User: What surface of this NIPSNAP family protein from Micrococcales does the antibody Fv cover?
Target: MTFELRTYRSTPGRIDSLLARFRDHTDAIFATHGMVSLGYWVSDSDADTLIYVLRHDGDPALNWAAFQADPAWQAAKATSIEGGEIVADIQSIMMSPTDFSRAM
Starting heavy and light chains: VH: EVKLVESGGGLVKPGGSLKLSCAASGFTFSYYSMSWVRQSPEKRLEWVAEVSSSGSLKYYPDTVTGRFTISRDNAKNILYLEMSSLRSEDTAMYYCTRRFEDYFFHFLFEYWGQGTLVTVSA VL: DILLTQSPASLSASVGETVTITCRASENINFFLAWYQQKQGKSPQLLVYNTLVRYEGVPSRFSGSGSDTQFSLKINTLQPEDFGTYYCQHATKRPPTFGGGTKLEIK

Computed backbone of the complex, before any changes:
């Protein structure tokens, strides 16, 4: 079981569009591909920054490939960017759990 | 069918300028970030420019910053690369590419045109 | 910038043989490595991404492996159409960079 920290920076002024895509589409689609979100946060110091943590059930490389190929995701992405891109940057950190984390 | 066709290459003297074009078809052009990748006579590949789907965000490596400008016309489905202050080391085949990314924001080049040759020689 | 070192620089092999080419990254790139195939006189074509995922239409005789800094592309049972140059490319951050290439020639 592998964990992934994701940091997205929205294009300026588009954070609400990014949050809407996650709320309305992305989170549910993750769950169909062995990708379970543990939480979503917006940075208090940078309102255009979204941070979330995923637990991968299975191989993260294969999970992301299956997610990308999902027609539901492709449709959601296409709709979200009709007014221009909403994501300017993404960072990913793969993580292993420690034995003192609270249950998740 | 995704199709990318480059044009505008040619022979130019050092210090000169050239503008490359890439005609895109077979996909919704305005939904995708686009890049230019060049291949030297020694067959080395180098990414040299990227533009976001709207055209508002542009990125370059240090090797070309200040000399190259990427742009796009989403109404005409054309990607451009304006090159100035050209040097002999800019001699290369220039490929128009469509990025394969989004949820990773990772730099994969899914479709490539046939390329247009730029030769910078005294 | 992340430096990718490919080996060997060139390789001769016969149809039906199995070959492996390698790519080493100067820093940890997790699984964000791609392979491209370039046939003589053609543009590069995406072959494998995310270390091990074959692009659509790529035959199963191509397989990628590795992680972190050490990666391999294996071609089982070489076919005549597999000639060309293979490039690795990291996809983790700007600038994306390519390896120097491995030229695969038939004996």
């Amino acid at each position: 079981m592998t964990f992934e920290l994701r940091t997205y920076r929205s294009t300026p002024g588009r954070i609400d569009s990014l949050l809407a895509r996650f709320r309305d589409h992305t989170d549910a689609i993750f769950a169909t591909h062995g990708m379970v979100s543990l939480g979503y946060w917006v940075s208090d110091s940078d309102a255009d920054t979204l941070i979330y943590v995923l637990r991968h059930d299975g191989d993260p490389a294969l999970n992301w490939a299956a997610f990308q190929a999902d027609p539901a995701w492709q449709a959601a992405k296409a709709t979200s960017i009709e007014g221009g891109e909403i994501v300017a940057d993404i960072q990913s950190i793969m993580m292993s759990p420690t034995d003192f984390s609270r249950a998740m | 069918e995704v199709k990318l066709v480059e044009s505008g290459g040619g022979l130019v003297k050092p210090g000169g300028s050239l503008k490359l074009s890439c005609a895109a078809s077979g996909f919704t052009f305005s939904y995708y970030s686009m890049s230019w990748v060049r291949q030297s006579p020694e067959k080395r590949l180098e990414w040299v420019a990227e533009v976001s789907s709207s055209g508002s965000l542009k990125y370059y490596p240090d090797t070309v910053t200040g000399r190259f400008t990427i742009s796009r016309d989403n109404a005409k489905n054309i990607l451009y690369l304006e090159m100035s202050s050209l040097r002999s080391e800019d001699t290369a085949m220039y490929y128009c590419t469509r990025r394969f990314e989004d949820y990773f924001f990772h730099f994969l080049f899914e479709y490539w045109g046939q390329g247009t040759l730029v030769t910078v020689s005294a | 910038d992340i430096l990718l070192t490919q080996s060997p620089a060139s390789l001769s092999a016969s149809v039906g043989e199995t070959v492996t080419i390698t790519c080493r990254a100067s820093e940890n790139i997790n699984f964000f490595l791609a392979w491209y195939q370039q046939k003589q006189g053609k543009s590069p074509q995406l072959l494998v991404y995310n270390t091990l995922v074959r692009y659509e239409g790529v035959p199963s005789r191509f397989s990628g492996s590795g992680s972190d800094t050490q990666f391999s592309l294996k071609i089982n049972t070489l076919q005549p159409e597999d000639f060309g140059t293979y490039y690795c490319q990291h996809a983790t951050k700007r600038p994306p960079t390519f390896g120097g290439g491995t030229k695969l020639e038939i004996k």

Advisor: It covers a helical stretch from target P60 to I81, the loop bearing E85, and strand residues including R6, A88, S92 and M94. Numbering is sequential along each chain. All structures and outcomes here are computed, not measured, and real binding may differ.

User: Is the mutant with heavy-chain F105L and light-chain L52W a stronger binder?

Advisor: No, it is predicted to be weaker. Originally, F105 grazes target I90 and L52 rests against target L62. The mutant has no reliable pose, so neither edit can be singled out.

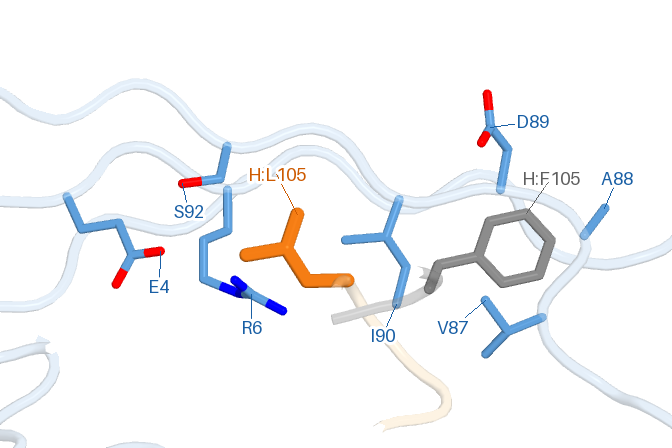
Heavy-chain F105L near target I90 and S92, with the old side chain gray, the new one orange and target residues blue. Only one of the repeated predictions is pictured each time, with dashes for its possible hydrogen bonds; some don't hold up in repeat predictions, and the text doesn't count them.

User: Classify heavy-chain F104G as affinity-enhancing, affinity-reducing or neutral.

Advisor: Neutral, as modelled. The CDR-H3 ring leaves target W64, and glycine only brushes I90. That ring seems dispensable.

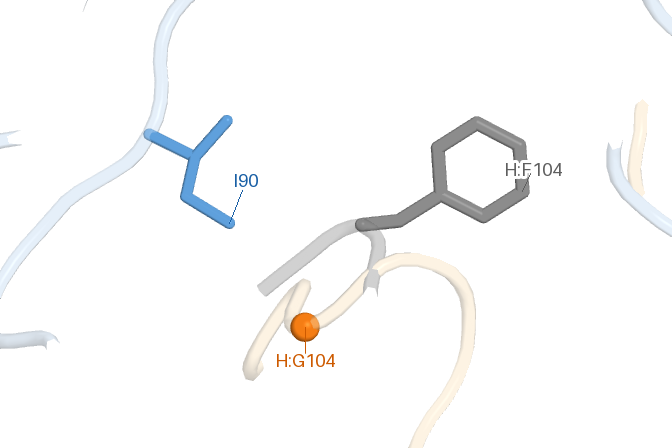
Heavy-chain F104G near target I90, with the old binder overlaid on the new pose.

User: Does heavy-chain Y103K improve binding?

Advisor: No, it is a predicted regression. Tyrosine lies against target W64, F67 and W73, with a backbone hydrogen bond to R6. Lysine yields no dependable pose; its positive charge may be unwelcome near target R6 and K77.

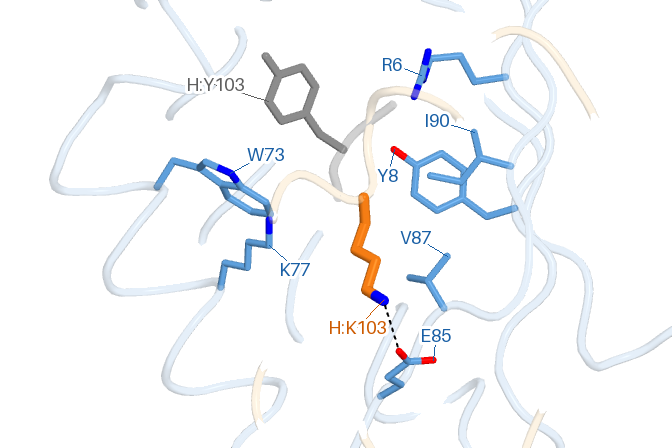
Heavy-chain Y103K with target R6, W73 and K77.

User: Can heavy-chain D102E with light-chain F31L be regarded as beneficial?

Advisor: No, the pair is computed to be detrimental. E102 reaches target W73, but L31 loses the ring's hold on P60, A61 and M94, and light-chain contacts with L62 and A65 disappear. The loosened light chain is a plausible cause.

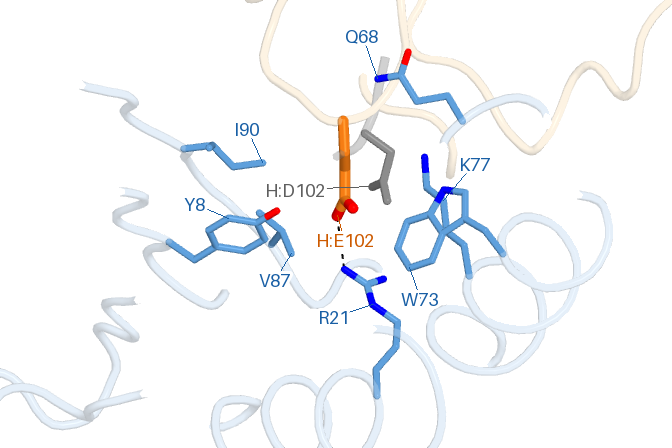
Heavy-chain D102E with target W73, K77 and I90.

User: Is heavy-chain Y31L with E101M predicted to bind more strongly?

Advisor: No, it appears comparable. Leucine keeps target A78 but gives up I81 and E82, while methionine gains Q74. The changes may offset each other.

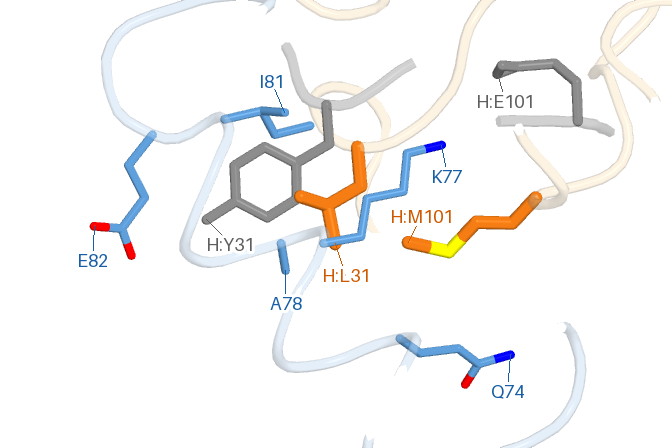
Heavy-chain Y31L and E101M with target Q74, A78 and I81.

User: Is the mutant with heavy-chain Y59L and light-chain F31S stronger?

Advisor: No, it is predicted to be far weaker, with no trustworthy pose. Y59 only skims target A88, whereas F31 covers P60, A61 and M94. Small, polar serine probably suits that nonpolar patch poorly, though Y59L may contribute.

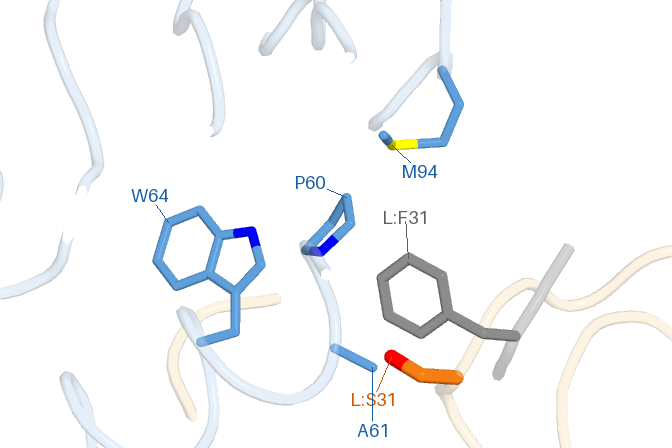
Light-chain F31S with target P60, A61 and M94.

User: How would you classify light-chain F32W?

Advisor: As affinity-enhancing in the prediction. The larger CDR-L1 ring trades target S92 for W64, plausibly a better partner for an aromatic, and heavy-chain Y59 gains a hydrogen bond to the A88 backbone. This mutant becomes the working design.

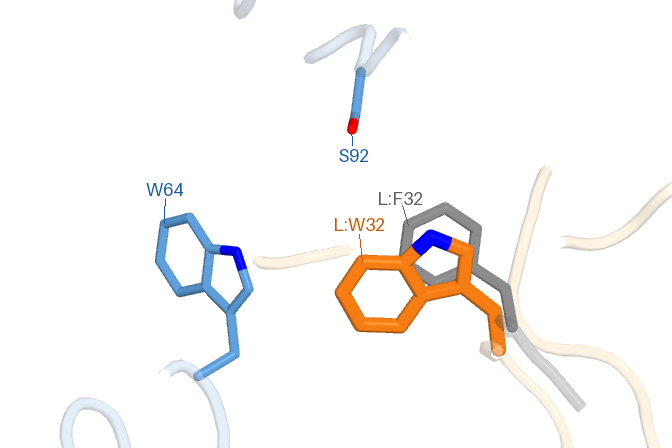
Light-chain F32W with target W64 and S92.

User: Does heavy-chain E101D with Y103E represent an improvement?

Advisor: Yes, a predicted improvement, and both edits carry forward. Position 101 goes from touching target Q68 to a salt bridge with K77. In the working design, Y103 lies among target Y8, W73, V87 and I90 and hydrogen-bonds to R21. Glutamate makes a salt bridge with R21, adds backbone hydrogen bonds to R6 and Y8, and stays against W73. Acids seem to complement this basic patch.

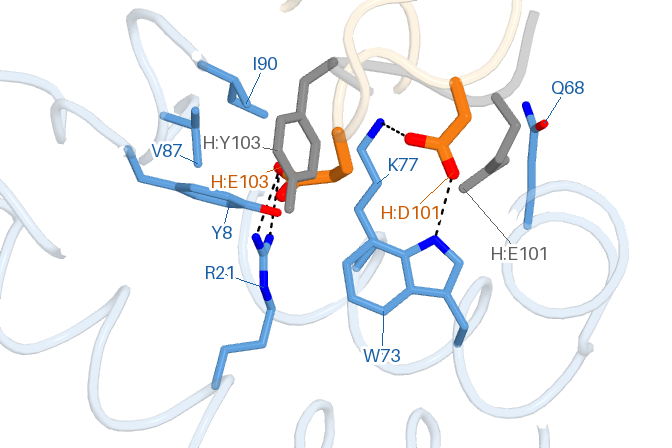
Heavy-chain Y103E and E101D with target R21, W73 and K77.

User: Is heavy-chain S53L with light-chain L52K beneficial?

Advisor: Yes, it is modelled as beneficial, and both join the working design. Leucine settles against target I81 and E85, which serine only brushes, and its backbone hydrogen-bonds to E85. Lysine's long stem preserves the L62 contact while its tip forms a salt bridge with target D59. Either edit could account for the gain.

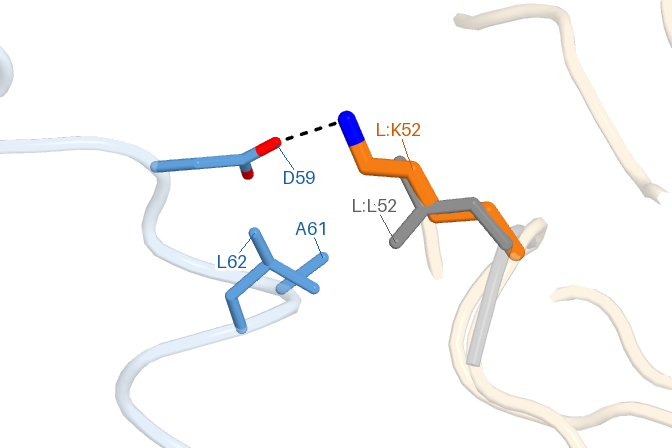
Light-chain L52K with target D59, A61 and L62.

User: Is heavy-chain Y31V with F105V expected to bind more strongly?

Advisor: No, it appears comparable. V31 loses target A78 and scarcely reaches I81, while V105 lets go of I90 and Q91. Neither ring seems essential.

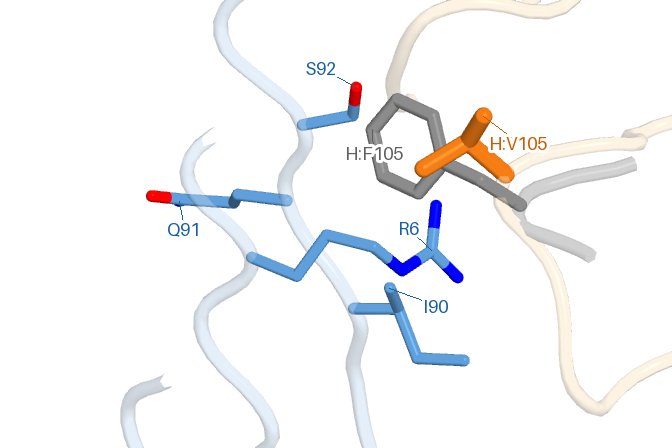
Heavy-chain F105V with target I90, Q91 and S92.

User: Is the heavy-chain L53M and E103D mutant stronger?

Advisor: No, it is predicted to bind about as well. Methionine still covers target I81 and E85, and aspartate retains the R21 salt bridge, though backbone hydrogen bonds to E85 and R6 go. At 103, charge may matter more than length.

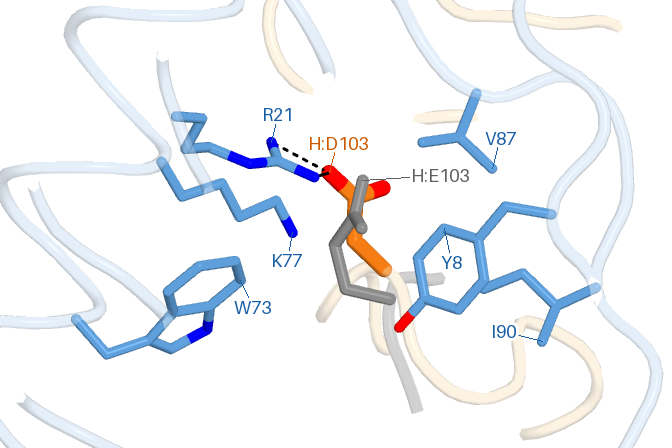
Heavy-chain E103D with target R21, W73 and K77.

User: Which class does light-chain V53R fall into?

Advisor: Affinity-reducing, by a large predicted margin. Arginine touches target A65 just as valine does, while heavy-chain F105 loses I90 and Q91. Those shifts hardly explain such a drop; a long, charged side chain may fit badly against this helix.

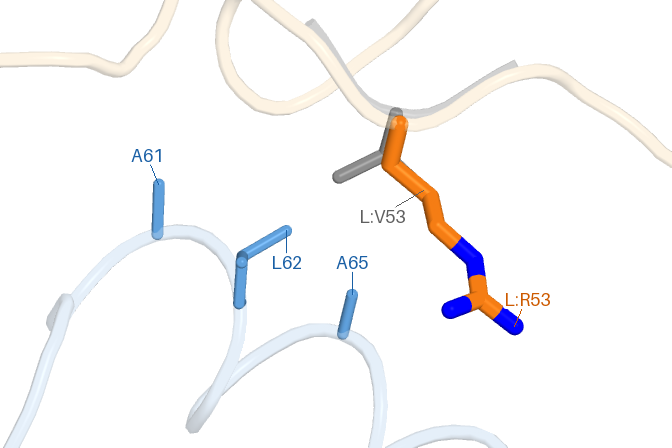
Light-chain V53R with target A61, L62 and A65.

User: Does heavy-chain S54T with E103R improve binding?

Advisor: No, it is a computed regression. Threonine preserves serine's hydrogen bonds to target E85. Arginine abandons the R21 salt bridge and turns toward F67 and Q68. Charge reversal is the likelier cause, consistent with lysine's result here.

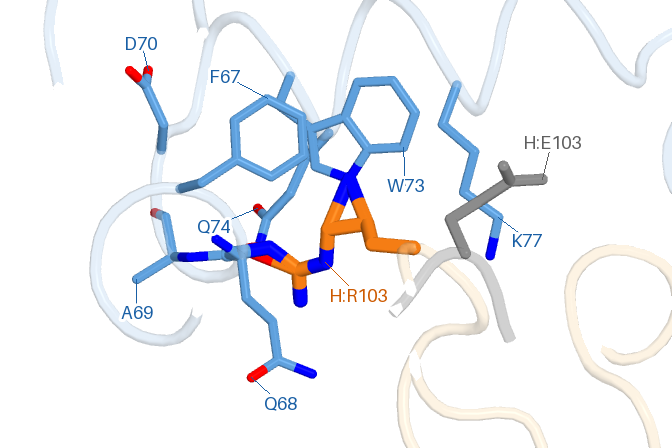
Heavy-chain E103R with target F67, Q68 and W73.

User: Can heavy-chain F105M with light-chain F31M be considered beneficial?

Advisor: No, it is predicted to be inconsequential. M105 shifts from target I90 and Q91 to Q91 and S92. M31 loses W64 and M94 but holds P60 and A61, which leucine fails to do, and that may suffice.

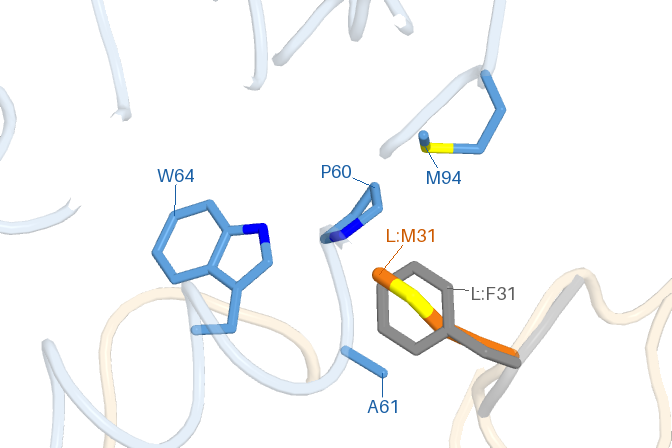
Light-chain F31M with target P60, A61, W64 and M94.

User: Is heavy-chain F105A predicted to bind more strongly?

Advisor: No, it appears comparable. Alanine loses target Q91 but still touches I90, suggesting that bulk adds little here.

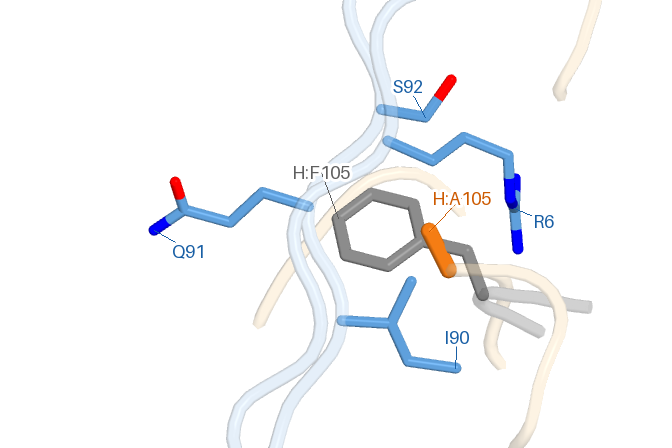
Heavy-chain F105A with target I90 and Q91.

User: Is the mutant with heavy-chain Y31H and light-chain W32R stronger?

Advisor: No, its modelled binding is about the same. Histidine keeps target A78 and I81. Arginine leaves W64 and only skims E4 and S92. Given tryptophan's earlier benefit, the contacts don't explain this tolerance.

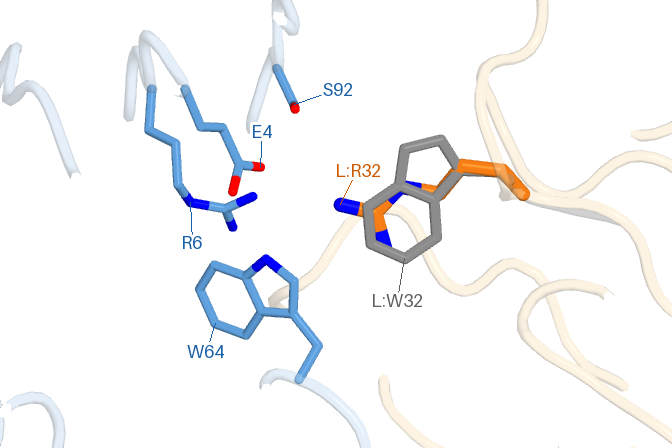
Light-chain W32R with target E4, W64 and S92.

User: How do you classify heavy-chain F104T with light-chain N30D?

Advisor: As affinity-enhancing, by prediction, so both are kept. Threonine gives up target F67, stays against W64 and turns a simple contact with Q68 into a hydrogen bond. D30 touches target M94 as asparagine does. The new bond may help, but the edits' effects cannot be separated.

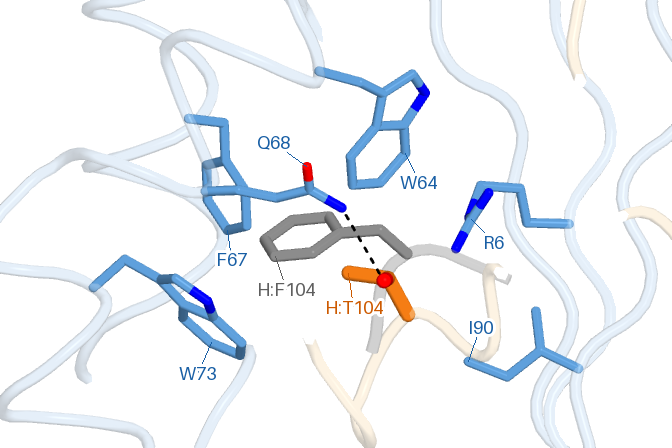
Heavy-chain F104T with target W64, F67 and Q68.

User: Which design is best overall?

Advisor: This last mutant, which is predicted to bind far better than the start, with a confidently modelled interface. It carries heavy-chain S53L, E101D, Y103E and F104T, and light-chain N30D, F32W and L52K.
Final sequences: VH: EVKLVESGGGLVKPGGSLKLSCAASGFTFSYYSMSWVRQSPEKRLEWVAEVSLSGSLKYYPDTVTGRFTISRDNAKNILYLEMSSLRSEDTAMYYCTRRFDDETFHFLFEYWGQGTLVTVSA VL: DILLTQSPASLSASVGETVTITCRASENIDFWLAWYQQKQGKSPQLLVYNTKVRYEGVPSRFSGSGSDTQFSLKINTLQPEDFGTYYCQHATKRPPTFGGGTKLEIK

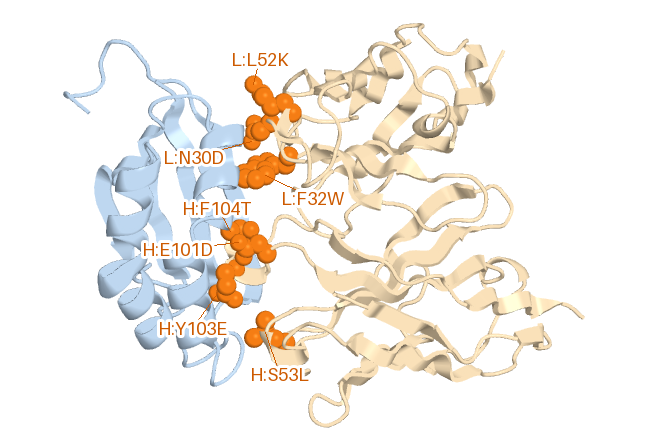
The final complex, with the target pale blue, the binder pale orange and changed side chains as orange spheres.

User: What does this target want from a binder?

Advisor: The predictions favor acids at heavy-chain 101 and 103, facing target K77 and R21, with threonine at 104 hydrogen-bonding to Q68. In CDR-H2, they favor leucine or methionine at 53 against target I81, amid serines that hydrogen-bond to E85. On the light chain, they favor phenylalanine or methionine at 31 over target P60 and A61, tryptophan at 32 against W64, lysine at 52 beside D59, and valine at 53 against A65. Most of these preferences come from paired edits, so individual credit is uncertain.

Heavy-chain 31 and 105 appear tolerant. The predictions argue against positive charge at heavy-chain 103, arginine at light-chain 53 and, more tentatively, leucine or serine at light-chain 31.